A nanobody against an arginine-rich site on a MarR family regulator

An arginine on one of the target's helices stood at the centre of this site, within reach of all three CDR loops of the starting nanobody. The target was a DNA-binding MarR family transcriptional regulator from Actinomycetes. Every structure and effect described here was predicted, and none was measured.

Target sequence: MISAADLPAPGIVDPGADPATEAWQRIRAIAHNPAAMAAFHRLVHDTGLPLAALRALLVLPVDEAIPMRDLARRLRCDTSYVTSLVDTLEKHGLASRQAHATDRRIKVIVLTPTGRRMARRAQIADNTPPEVFAQLTAREVTALRDLLRKIGAETA

Starting nanobody (VHH): QWQLVESGGGLVQAGGSLRLSCTASGFTVSGHSMGWYRQTAGNEREWVAFIFKSGDPVFADSVKGRFTISRDNAKNTVYLQMNSLKPEDTAVYYCAADDDGGVDFDGYIKTYWGQGTPVTVSS

Computed backbone of the complex, before any changes:
């Protein structure tokens, strides 16, 4: 078995590699660079919220309630993980368990107003490209996006 | 420009009820998440109840089961029905609306506030 110590460190680029290998290495280097998460980590620092709480906000709907079982299904995780996630959000005042409007036996999760504002900030931070993208012209960014669409994993 | 006007505050005995109204101008209430905050002297404003664009409500733990929130789109008004009032509900109540297209100091969501309506619950 090859150990992690035998593999090249993430972000290593070999300019002598063929173009496909080099392109892959450069994509990997950008994604693994701490700068790729800079906006999100800034938000963690500025708010003092746990990283897990901010990441959880990215998967909750901001303008509606969601039943606990539907959240578990959306996250593809068990109910104990969902419970822990929701407990963390409630502890920080970001979400609340409420009774369903038409069936009080059903528990729903809803963002508080504080949580809704934070979820929008988290979405903006999550969608902020790293500064290295500023080295590209608008045309080059469009070309990169189109190439990535062409090879995207979503078409299974 | 967005404006929010609250009404319905006043003095009430413990166990009583009040209904607060917040009438909006410059935008439609159904297109925005809106709600109520309250503030006691020396403390920061705390959220009380909120109604999302979907119509789903959320309530602070301290008011669950006692307060309800609704909107009347024809009157462009959001209501806070406060039942079983307690002395600790005494506060200035503020209507608030979030404008996702606006920008506040931190550059994300701008919140618009009403003038506040005082509520006093005597024991």

Numbering runs sequentially along each chain, without an antibody scheme. The central arginine was target R116, which shared a helical stretch with P113, R117, R120 and R121. The site also included a loop carrying D63, E64 and A65, and the strand residues Q98 and V110.

The first variant combined S33D in CDR1 with T111A in CDR3. Binder S33 had hydrogen-bonded to target D63 and R116, and binder T111 to target R117. Predicted affinity fell sharply, and the complex could not be modelled reliably. A carboxylate near D63 may have been repelled, and alanine lacks threonine's hydroxyl, but the two effects could not be separated.

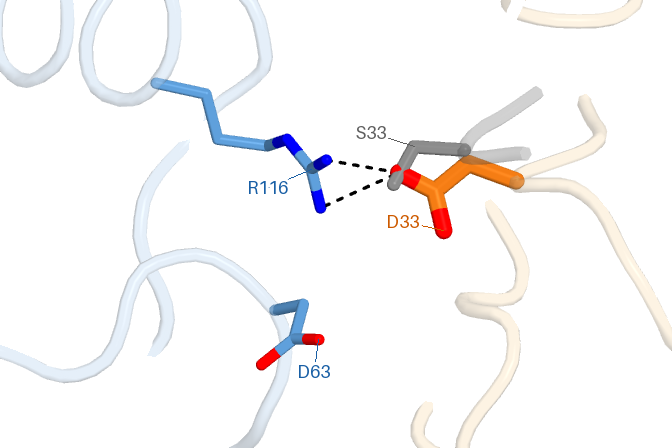
S33D beside target D63 and R116, with the old side chain in gray, the new one in orange and target residues in blue. Throughout, dashed lines are the polar contacts of just the one model drawn; the text follows the consensus of the predictions, so the two can differ.

S54K and D100W were made together on the starting design. In CDR2, S54 had hydrogen-bonded to the backbone of target D63 and rested against E64. In CDR3, D100 had formed salt bridges with target R116 and R120, while lying near the like charge of D63. The pair was predicted to be severely damaging. No dependable pose emerged, perhaps because both changes replaced short polar contacts with much larger side chains.

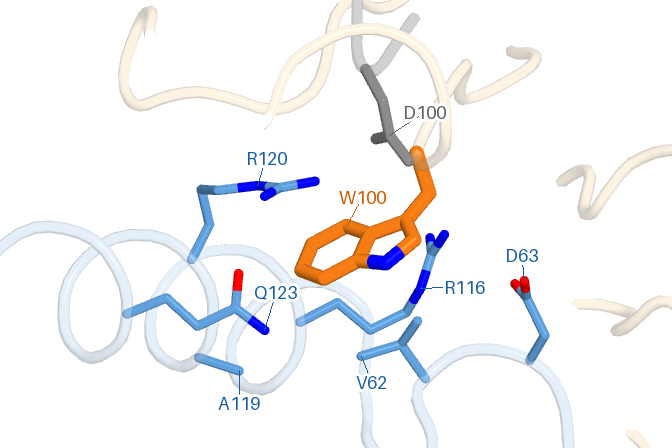
D100W with nearby target residues, including D63, R116 and R120.

S33M alone replaced the serine that contacted target D63 and R116. Predicted affinity dropped far below that of the start. The binding mode was uncertain, but methionine cannot keep the hydroxyl's hydrogen bonds and probably needed more room.

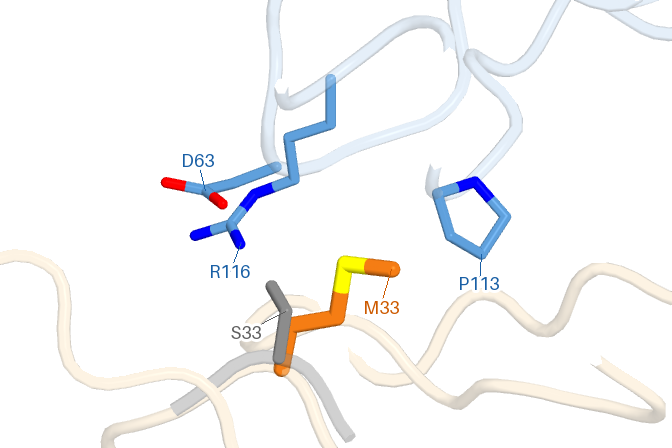
S33M with target D63, P113 and R116.

D100N turned the binder's partner for target R116 and R120 into a neutral amide. The change was predicted to be highly damaging, and it left no trustworthy interface. Since asparagine is close to aspartate in size, the lost charge was the likely cause.

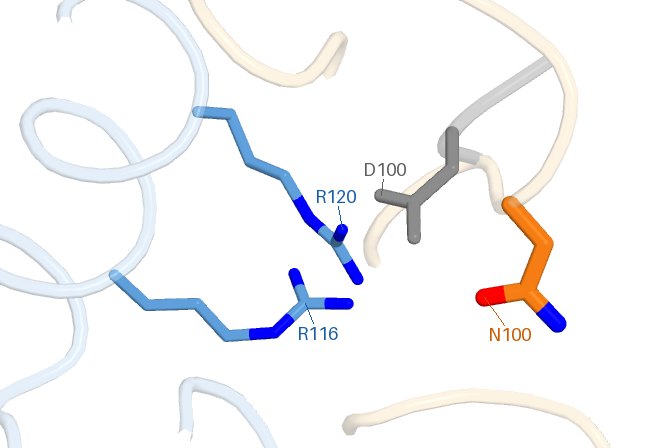
D100N laid onto the earlier design's pose, with target R116 and R120.

D100E kept the charge facing those two arginines but added a methylene. Predicted affinity fell, though less than with asparagine, and the start remained the best design so far. The new contacts could not be placed with confidence, but the comparison suggested that both the charge and its reach mattered.

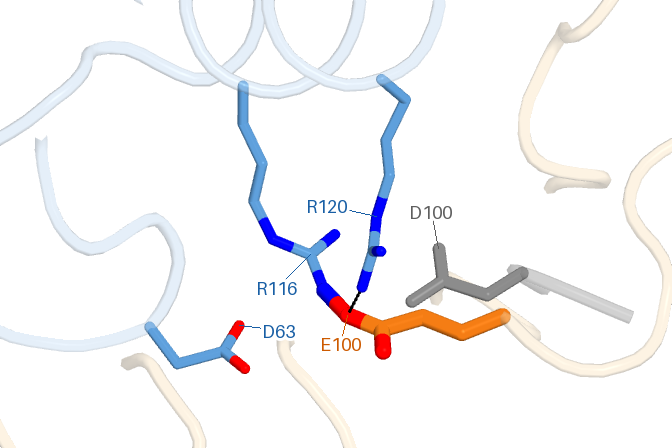
D100E with target D63, R116 and R120.

Y108E changed a CDR3 tyrosine that had lain against target R121. Predicted affinity rose greatly, and this variant became the best design so far. Binder E108 formed a salt bridge with R121, so an opposite charge apparently suited this basic helix better than an aromatic ring did.

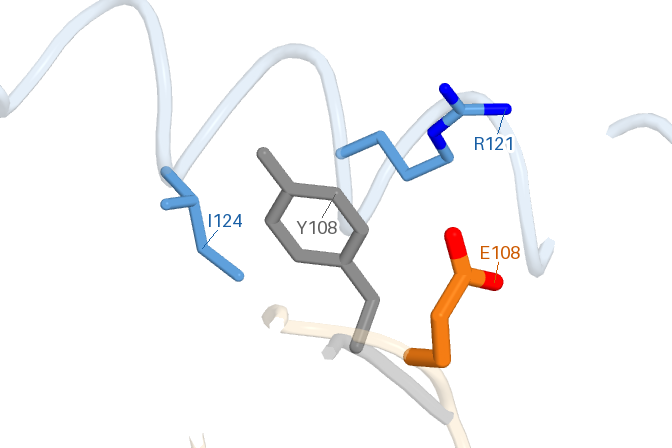
Y108E with target R121 and I124.

With E108 carried forward, S33K replaced a serine that now only grazed target D63 and R116. The result was a steep fall in predicted affinity. No reliable pose was obtained. Lysine might in principle pair with D63, but its length and its charge beside R116 probably counted for more.

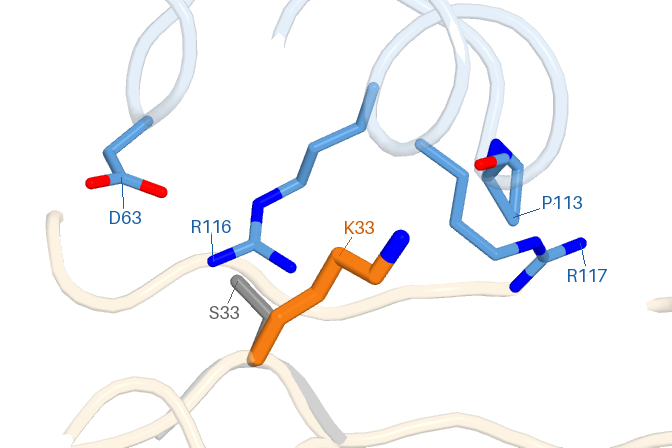
S33K laid onto the earlier design's pose, with target D63, P113, R116 and R117.

F50I and D56V altered CDR2 together. Binder F50 had packed against target P113, while D56 had contacted target E64 and A65 and hydrogen-bonded to the A65 backbone. The combination was predicted to be very damaging, and the nanobody's placement became uncertain. Losing the ring against the proline, the backbone hydrogen bond or both could have been responsible.

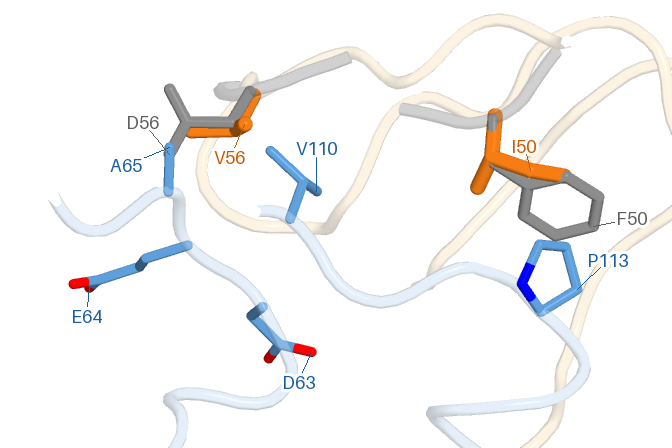
F50I and D56V with target residues including E64, A65 and P113.

Another variant joined S33R with V103T. Binder S33 had made light contact with target D63 and R116, and V103 in CDR3 had just reached target R120. Predicted affinity fell heavily, with no credible complex to inspect. Arginine's bulk and charge made it the likelier cause, given the lysine result, although V103T was never tested alone.

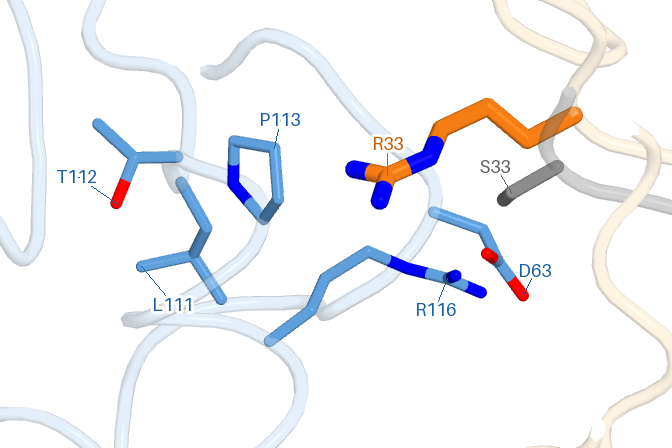
S33R with target residues including D63, P113 and R116.

V58L enlarged a CDR2 valine resting on target V110, and the accompanying E108F replaced the glutamate paired with target R121. Together they were predicted to be strongly damaging. The pose was unresolved. Phenylalanine could not have kept the salt bridge, but this variant alone could not apportion the loss.

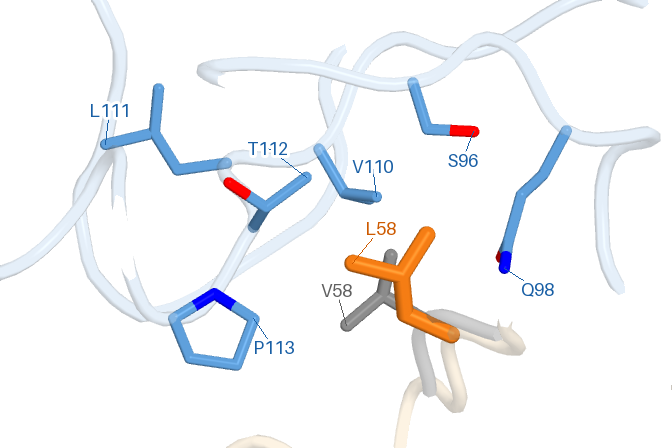
V58L with target residues including Q98 and V110.

S54N changed the serine that hydrogen-bonded to the backbone of target D63 and touched E64. Predicted affinity fell, so the serine stayed. Binder N54 still touched E64 but lost the hydrogen bond, and the salt bridge from binder E108 to target R121 also disappeared. The longer amide may have fitted the loop poorly and shifted the nanobody.

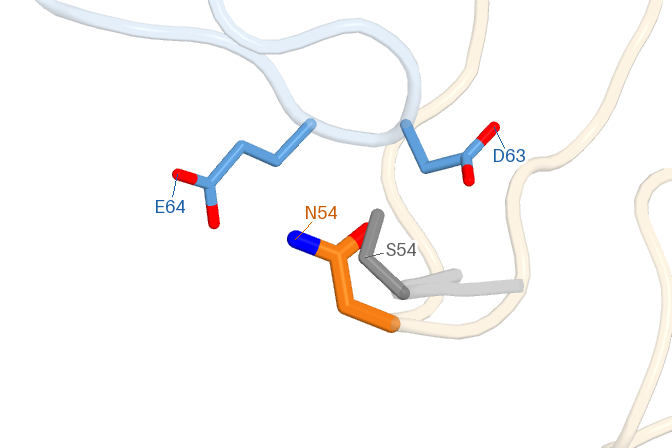
S54N with target D63 and E64.

G107Q added a side chain where CDR3 had only skimmed target R120, R121 and I124. It was predicted to be advantageous and joined E108 in the best design so far. Binder Q107 hydrogen-bonded to R120 through its own backbone, so the benefit may have come from steadying the loop by replacing a flexible glycine.

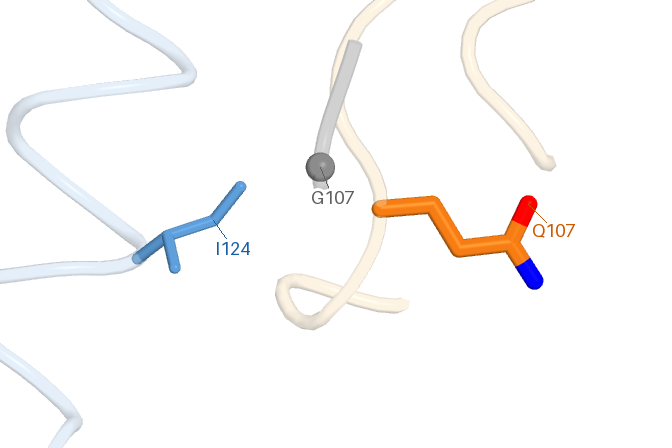
G107Q with target I124.

On that background, S33V replaced a serine in marginal contact with target R116. Predicted affinity went down, and the change was not kept. Valine packed against R116, while binder F52 lost that arginine and gained contacts with target V62 and E64. Even a small branched side chain seemed enough to disturb the neighbouring packing.

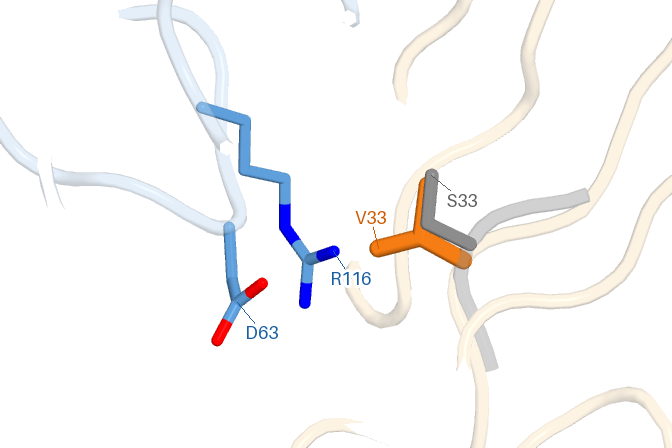
S33V with target D63 and R116.

F52L and F105S removed two aromatic rings. In CDR2, F52 had lain against target D63, V110 and R116, and in CDR3, F105 against target Q123. Predicted affinity rose, and both changes were carried forward. L52 packed against target D63, E64 and V110, while S105 only brushed R120 and Q123. The backbone of binder G102 gained a hydrogen bond to R120, and binder K53 no longer sat near the like charge of R116. However, R116 lost its salt bridge with binder D100 and its contact with binder I109. The smaller side chains may have let the loops settle more favorably, but neither change could be credited alone.

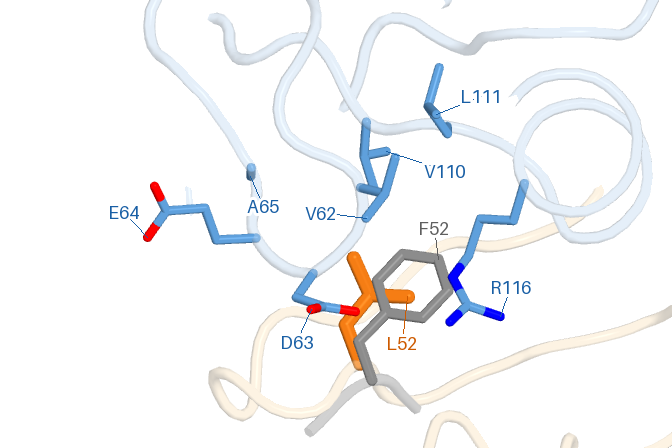
F52L with target residues including D63, E64, V110 and R116.

S33A was then paired with V58L. In the best design so far, S33 hydrogen-bonded to target R116 and V58 contacted target V110. The pair was predicted to be tolerated, with essentially no change, and was not adopted. A33 made only faint contact with R116, and L58 reached target Q98 as well as V110. Binder I109 regained R116, while binder K64 lost its hydrogen bond to target S96. Unless opposing effects cancelled, small size mattered more than the hydroxyl at position 33, and E108F was the likelier source of the earlier loss alongside V58L.

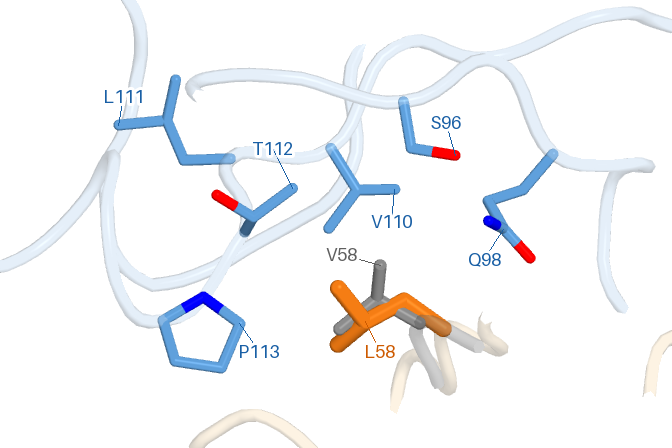
V58L with target residues including S96, Q98 and V110.

The best design overall carried F52L, F105S, G107Q and Y108E. Its predicted affinity was far above that of the start, and its interface was modelled with confidence.

Final sequence: QWQLVESGGGLVQAGGSLRLSCTASGFTVSGHSMGWYRQTAGNEREWVAFILKSGDPVFADSVKGRFTISRDNAKNTVYLQMNSLKPEDTAVYYCAADDDGGVDSDQEIKTYWGQGTPVTVSS

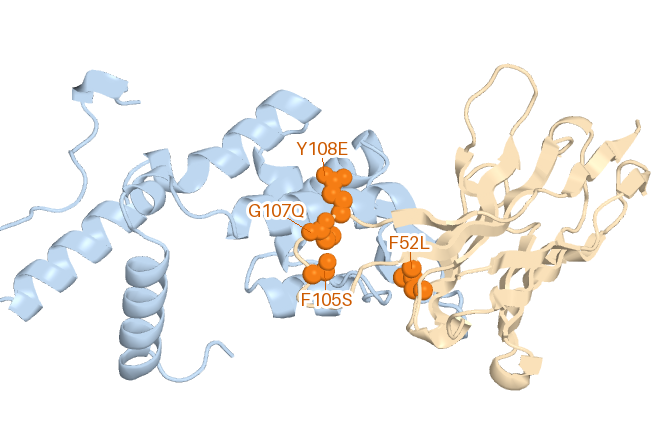
The whole final complex, with the target in pale blue, the binder in pale orange and side chains that differ from the start as orange spheres.

The predictions favored a binder that met the target's arginines with an acidic CDR3. Binder D98 paired with target R116 and R117, and E108 with R121, while the binder backbone at 100, 102 and 107 hydrogen-bonded to R120. Glutamine was preferred to glycine at 107. Aspartate was preferred to asparagine or glutamate at 100, although those comparisons were made while it formed salt bridges that the final model lacked.

Elsewhere, the favored design placed binder W47 and F50 against target P113, and aliphatic side chains at 52 and 58 against V110, with L52 tested only alongside S105. Short polar residues, S54 and D56, held the backbone of the target's acidic loop, and K53 paired with target D63. Binder position 33, beside R116, was best kept as serine or possibly alanine. The predictions argued against bulk, branching or charge there, against lengthening S54, and against removing the acids at 100 and 108.